# Side-chain changes in a nanobody against a Candida GSKIP domain-containing protein

Target, a GSKIP domain-containing protein from Candida: MEVQQQIDELTTIYHEYRSFFPKCDLIVTPDASSSSNYILLTTHEGRSIKVSVALRGWYELTTTTQSQNVEKPFETFEALMQSISIDFQNRFGNELSNKLNQLLQQK

Starting binder, a nanobody (VHH): QLQLVESGGGLVQAGGSLRLSCTASGSSDFMGWFRQGPGKEREFVAYINVKNGGAYYADSVKGRFTISRDNAKNTLYLQMNSLKSEDTAVYYCAAIFSYLLRFRVVWGKGTRVTVSS

Predicted structure:
Amino acid sequence: MEVQQQIDELTTIYHEYRSFFPKCDLIVTPDASSSSNYILLTTHEGRSIKVSVALRGWYELTTTTQSQNVEKPFETFEALMQSISIDFQNRFGNELSNKLNQLLQQK
Amino acid sequence: QLQLVESGGGLVQAGGSLRLSCTASGSSDFMGWFRQGPGKEREFVAYINVKNGGAYYADSVKGRFTISRDNAKNTLYLQMNSLKSEDTAVYYCAAIFSYLLRFRVVWGKGTRVTVSS
Repeated sequence: MEVQQQIDELTTIYHEYRSFFPKCDLIVTPDASSSSNYILLTTHEGRSIKVSVALRGWYELTTTTQSQNVEKPFETFEALMQSISIDFQNRFGNELSNKLNQLLQQK
Repeated sequence: QLQLVESGGGLVQAGGSLRLSCTASGSSDFMGWFRQGPGKEREFVAYINVKNGGAYYADSVKGRFTISRDNAKNTLYLQMNSLKSEDTAVYYCAAIFSYLLRFRVVWGKGTRVTVSS
């Protein structure tokens, strides 16, 4: 994955989902290395994690504790976050319900 | 286009159980159940991620309703237990396509559930 494509995807996700988290920062380092770019977020459960994207999908840039999903990339940011945060699941479901209710009212 | 056919609605006494079914003609990102009670706006009940099976519920039905899916039959279920009069509604199956937080929905025609006291 080219570094600029990675930055664009991270930026899109950051703006779309930053309000779901008490802390959410886009970290971009101006160099050729894609390993330096990520979203740093804290969930409402109190977990602080780094997430990034590559050709293989979305993954957590955590410590090397090998039992978590960091080595199994997810196709989407939503899939990754739904696997690790119940609060994210709840917020996504509420957003889906709210937007569907808006569609039903607008006709 | 994707078509959804619900079944399983009916009359049931409070405290009873009912299982709704919805057969889809194709695949989607999520499938879910919504309901519209008398004089109310349509509201979210539950959804399931088609790929990973993860389920999410409205607070009003948590612990009483279970959403599930049979991948081989492309059929969505809603098991409704401990039914209350406020669960009386037309229940709609939905197939949901998503890009980020943008959603497109295909609706079923609905199936009526009436809970009598």

The site was mostly helical. Target F92, L96, L100 and L104 formed a hydrophobic stripe along one helix, and target E16, Y17 and F20 offered an adjoining patch on another. Residues are numbered sequentially along each chain, rather than by an antibody scheme, and both chains have an L100.

Every structure and binding outcome described here was computed, not measured. Each design was compared with the baseline, meaning the best design up to that point.

## 1. L100I

L100I in the binder seemed to diminish predicted affinity sharply. The leucine had rested against target E16, whereas the isoleucine design could not be placed reliably on the target. Both residues are hydrophobic and equal in size, so isoleucine's branching next to the backbone may have been the problem.

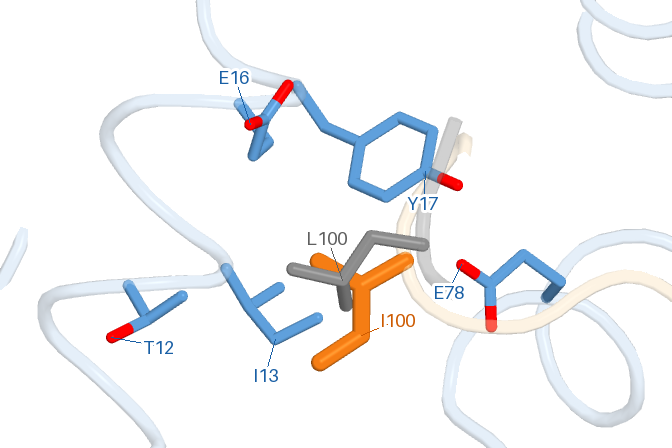
Binder L100I near target T12, I13, E16, Y17 and E78, with the old side chain gray, the new one orange and target residues blue. Each close-up shows one of several predicted models, with close polar atoms joined by dashes; the text counts only contacts that most of the models share.

## 2. Y56Q

Y56Q in the binder produced looser predicted binding than the baseline. The tyrosine had lain across target Q89, N90 and G93 and hydrogen-bonded to N94. With glutamine, the binding geometry was uncertain. Glutamine can form hydrogen bonds too, but probably could not replace a flat ring lying against a helix.

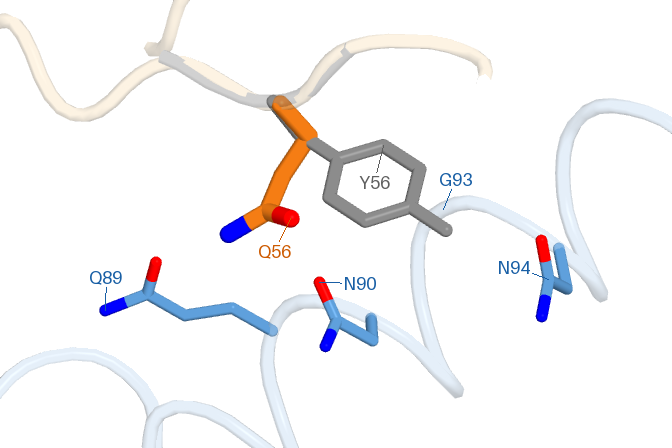
Binder Y56Q, overlaid on the earlier pose, with target Q89, N90, G93 and N94.

## 3. S98H

Benchmarked against the baseline, the S98H design ranked higher for predicted binding. The binder's serine had made no consistent contact, while histidine reached target E78 and F92. Its polar ring plausibly suited a spot between an acid and an aromatic residue. Although binder E41 stopped packing against target Q105, S98H was carried forward.

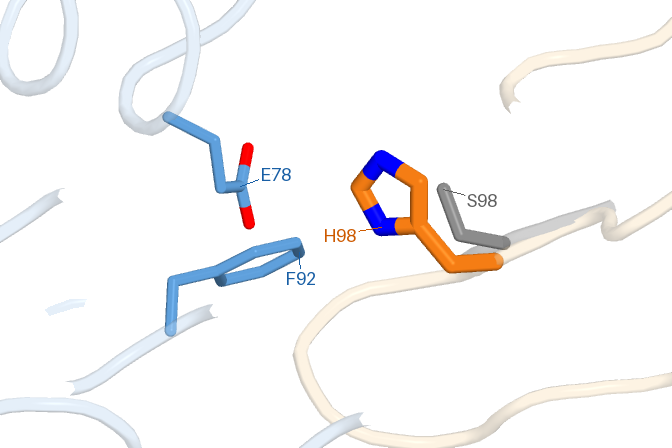
Binder S98H beside target E78 and F92.

## 4. L101F

With L101F in place, predicted binding fell steeply. Binder L101 had nestled among target E16, Y17, F20, F92 and E95, its backbone hydrogen-bonded to E16. No dependable arrangement emerged with phenylalanine. Despite the aromatic neighbours, its rigid ring may have been too bulky for this pocket between helices.

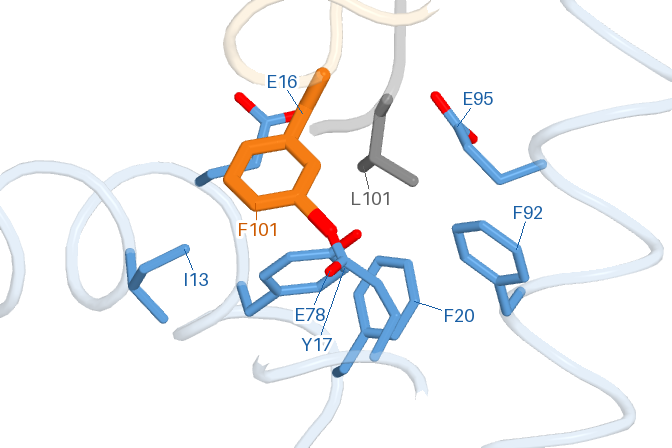
Binder L101F among target E16, Y17, F20, F92 and E95.

## 5. F103N

In the predictions, F103N appeared to compromise binding severely. Binder F103 had covered target F92, L96 and K99, and the asparagine design had no clear placement. A small polar amide was probably poor cover for the hydrophobic stripe.

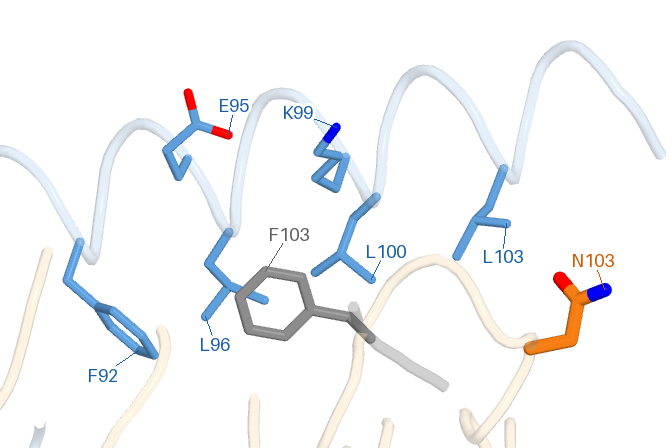
Binder F103N, overlaid on the earlier pose, with target F92, E95, L96, K99 and L100.

## 6. L101D

L101D on the binder sent predicted binding far below the baseline. Leucine's fit against target Y17, F20 and F92 gave way to an unreliable model of the complex. Aspartate would bury a negative charge beside target E16 and E95, likely adding repulsion to the loss of hydrophobic contact.

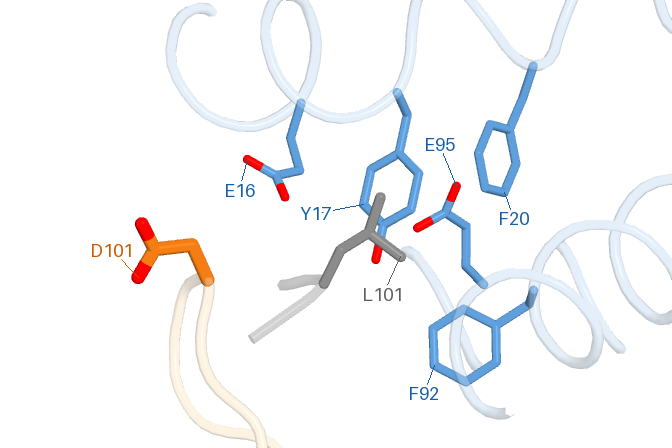
Binder L101D, overlaid on the earlier pose, with target E16, Y17, F20, F92 and E95.

## 7. L100G

L100G seemed to lower predicted affinity. In this baseline, binder L100 touched target T12 and E16; with glycine, the binder's position was in doubt. Removing the side chain presumably sacrificed that packing and made the loop more flexible.

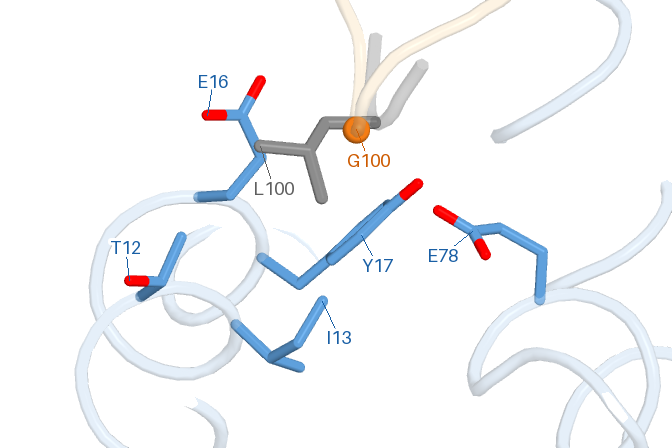
Binder L100G near target T12, I13, E16 and Y17.

## 8. V105A

V105A in the binder produced much tighter predicted binding than the baseline. Valine had pressed against target L100, which alanine only grazed. However, binder F103 now reached that leucine, and the backbone of binder L101 gained a hydrogen bond to target K99. The smaller side chain may have let its neighbours settle closer. V105A joined S98H in the baseline.

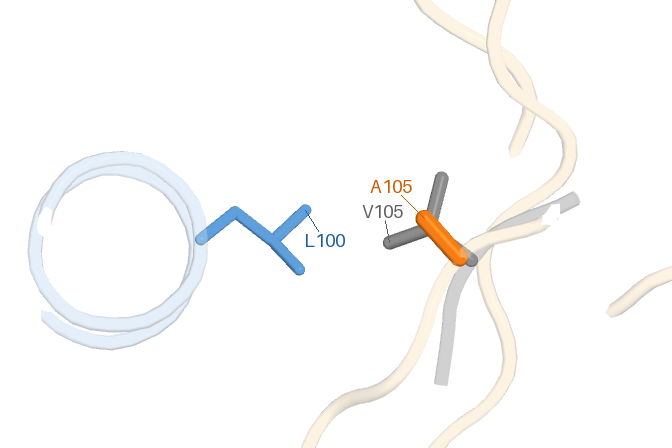
Binder V105A beside target L100.

## 9. L100K

Against the new baseline, the L100K design ranked far lower for predicted binding. The binder's leucine had contacted target E16, and lysine touched T12 and I13 as well, but formed no salt bridge with the glutamate. Binder F103 also lost contact with target L100. The extra reach perhaps failed to repay the cost of partly burying a charge.

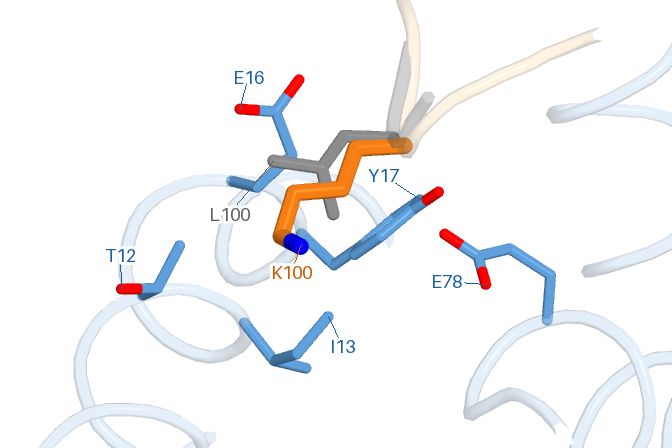
Binder L100K near target T12, I13, E16 and E78.

## 10. F30Y

With F30Y in place, predicted binding rose. Binder F30 had touched target F92 and L96. Tyrosine kept the F92 contact and hydrogen-bonded to target Q82, while binder F34 picked up target L96. Binder Y47 also gained a hydrogen bond to Q82, and binder Y56 packed against it. The added hydroxyl seemingly helped organize a polar cluster beside the stripe. F30Y was carried forward.

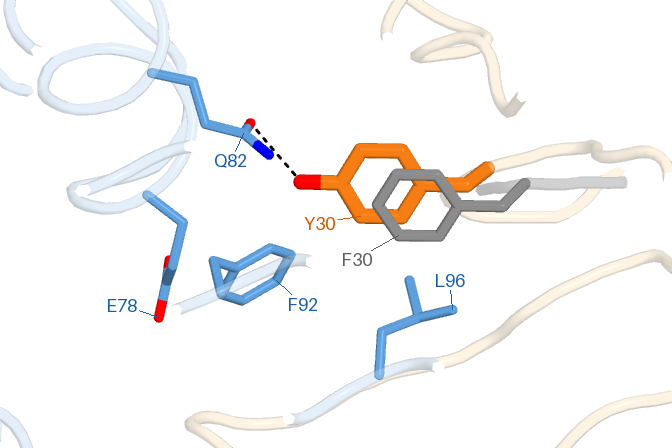
Binder F30Y with target E78, Q82, F92 and L96.

## 11. L101M

As modelled, L101M appeared to compromise binding. Methionine preserved the backbone hydrogen bonds to target E16 and K99 and most of leucine's packing, but lost target F92. Gains elsewhere, including a backbone hydrogen bond between binder F44 and target S97, did not compensate. Leucine's branched tip probably filled the pocket better.

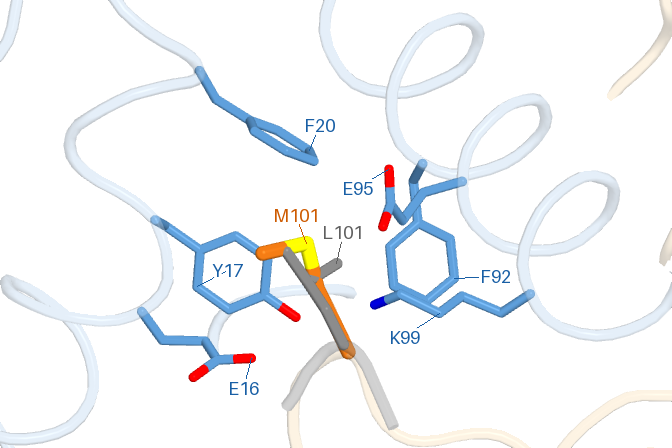
Binder L101M among target E16, Y17, F20, F92, E95 and K99.

## 12. L101D

L101D, now on a binder that also carried V105A and F30Y, took predicted binding far below the baseline. Leucine had filled the pocket with its backbone bonded to target E16 and K99, while aspartate again yielded no trustworthy complex. The intervening changes apparently did not make room for a charge here.

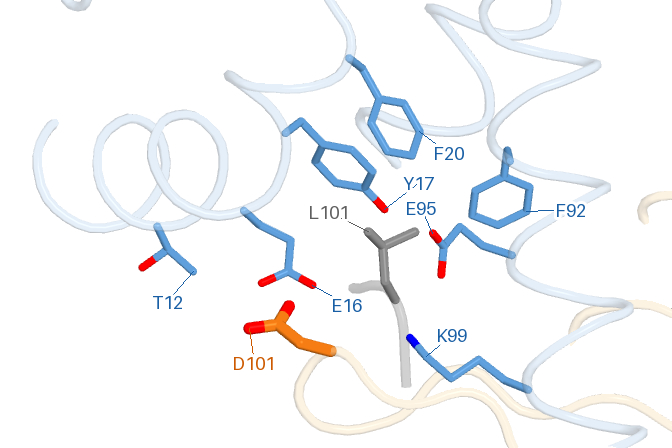
Binder L101D, overlaid on the earlier pose, with target E16, Y17, F20, F92, E95 and K99.

## 13. H98Q

H98Q seemed to diminish predicted affinity greatly. Glutamine retained histidine's contacts with target E78 and F92 and even added a hydrogen bond to E78. Elsewhere, binder Y30 lost its hydrogen bond to target Q82, and binder F103 lost target E95. The histidine ring may have supported the surrounding interface in a way a flexible amide could not.

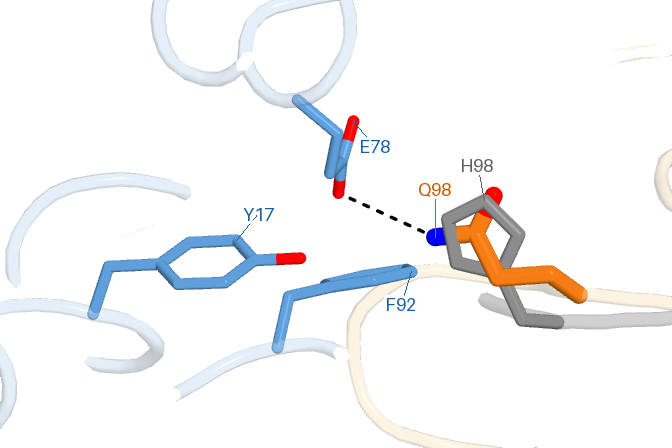
Binder H98Q beside target Y17, E78 and F92.

## 14. Y56F

Y56F in the binder produced predicted binding about equal to the baseline's. Either ring lay against target Q82 and Q89, so the hydroxyl looked dispensable in this setting. Together with Y56Q, this suggested that the ring mattered more. The baseline kept tyrosine.

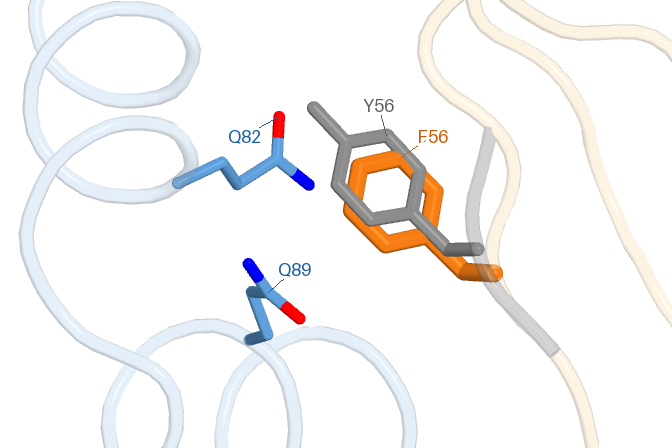
Binder Y56F beside target Q82 and Q89.

## 15. L101R

Benchmarked against the baseline, the L101R design ranked much lower for predicted binding. Binder L101 had sat against target Y17, F20 and F92, but no convincing placement was found with arginine. Although target E16 and E95 offered opposite charges, the pocket likely could not house such a long, charged side chain.

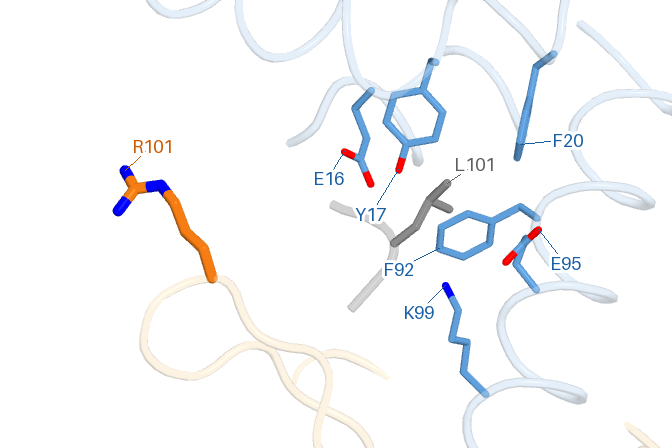
Binder L101R, overlaid on the earlier pose, with target E16, Y17, F20, F92 and E95.

## 16. L100R

With L100R in place, predicted binding dropped sharply. Arginine kept leucine's contacts with target T12 and E16 and its backbone hydrogen bond to Y17, and added I13. Next door, binder L101 lost its backbone hydrogen bond to target E16. As with lysine, a long cation seemed to gain local contact at a neighbour's expense.

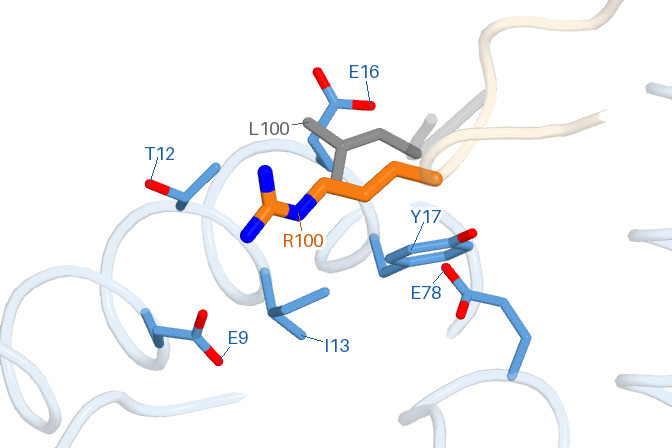
Binder L100R near target E9, T12, I13, E16 and Y17.

## 17. Y99M

In the calculations, Y99M appeared to weaken binding greatly. Binder Y99 had only brushed target T12, and methionine made no lasting contact. These contacts do not explain so large a loss, though the tyrosine might have helped shape its loop.

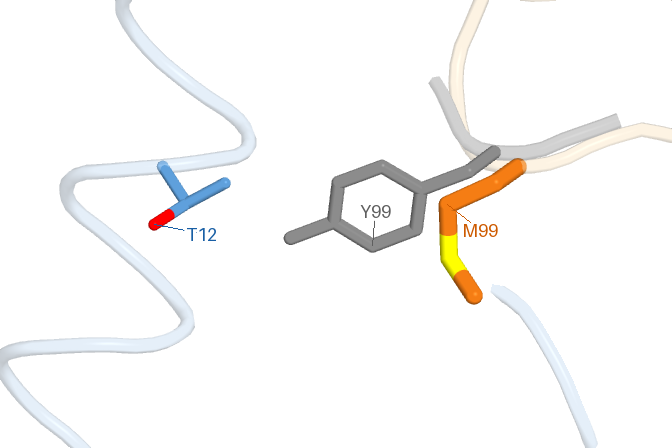
Binder Y99M near target T12.

## 18. F103P

F103P on the binder brought predicted binding down steeply from the baseline. Proline still touched target L96, K99 and L100 but no longer reached F92 or E95, and binder F34 lost target L96. Proline's shorter reach and constrained backbone may both have contributed.

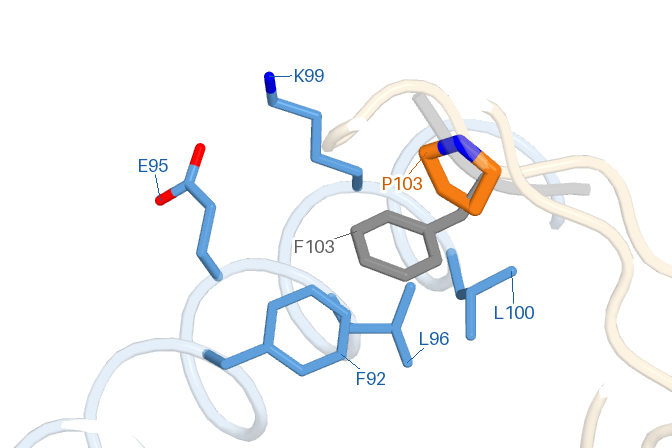
Binder F103P with target F92, E95, L96, K99 and L100.

## 19. H98R

H98R seemed to reduce predicted affinity drastically. Histidine had sat against target E78 and F92, whereas arginine met L96 and the binder shifted. Binder F34 and F44 gained contact with target L104, while binder Y30 lost target Q82 and F92. Arginine was probably too long for the space histidine had occupied.

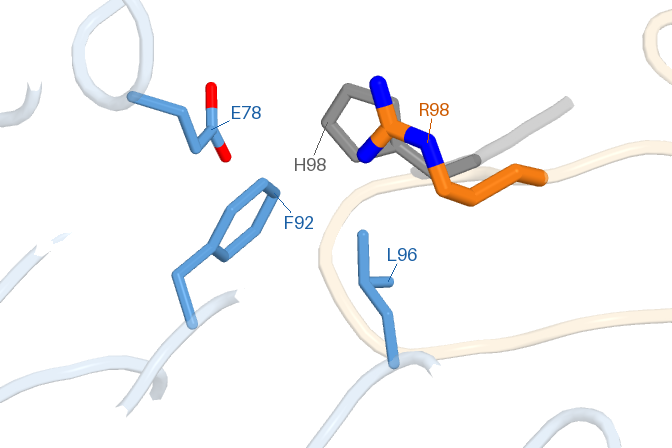
Binder H98R with target E78, F92 and L96.

## The best design

The best design combined S98H, V105A and F30Y: QLQLVESGGGLVQAGGSLRLSCTASGSSDYMGWFRQGPGKEREFVAYINVKNGGAYYADSVKGRFTISRDNAKNTLYLQMNSLKSEDTAVYYCAAIFHYLLRFRAVWGKGTRVTVSS

It ranked far above the starting design for predicted binding, and its interface was modelled with confidence.

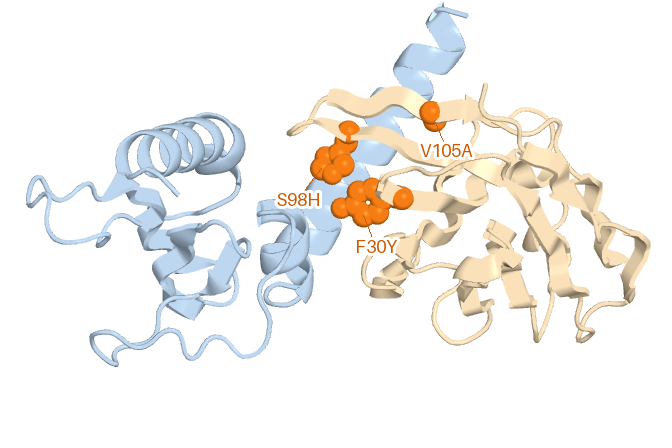
The whole final complex, with the target pale blue, the binder pale orange and the side chains changed by F30Y, S98H and V105A as orange spheres.

## What this target wants from a binder

The predictions favored hydrophobic cover over target F92, L96, L100 and L104, supplied by binder residues including F34, Y47, I96, F103 and W107. Of these, only F103 was varied, and its ring did far better than asparagine or proline. Leucine was preferred at binder position 101, in the pocket lined by target Y17, F20 and F92, and at binder position 100, against target T12 and E16. Backbone hydrogen bonds from these leucines further tied the loop to the target.

Around that core, the models favored a binder with histidine at 98 against target E78 and F92, tyrosine at 30 to bond with target Q82, and a small alanine at 105. Either tyrosine or phenylalanine served at binder position 56, and binder Y99 was worth keeping despite its minimal contact.

The predictions argued against lysine or arginine wherever they were tried at binder positions 98, 100 and 101, even with target glutamates nearby, and against aspartate at 101. Even hydrophobic replacements for the two leucines were disfavored. A side chain's own contacts were an incomplete guide, and each change was best judged alongside what its neighbours gained or lost.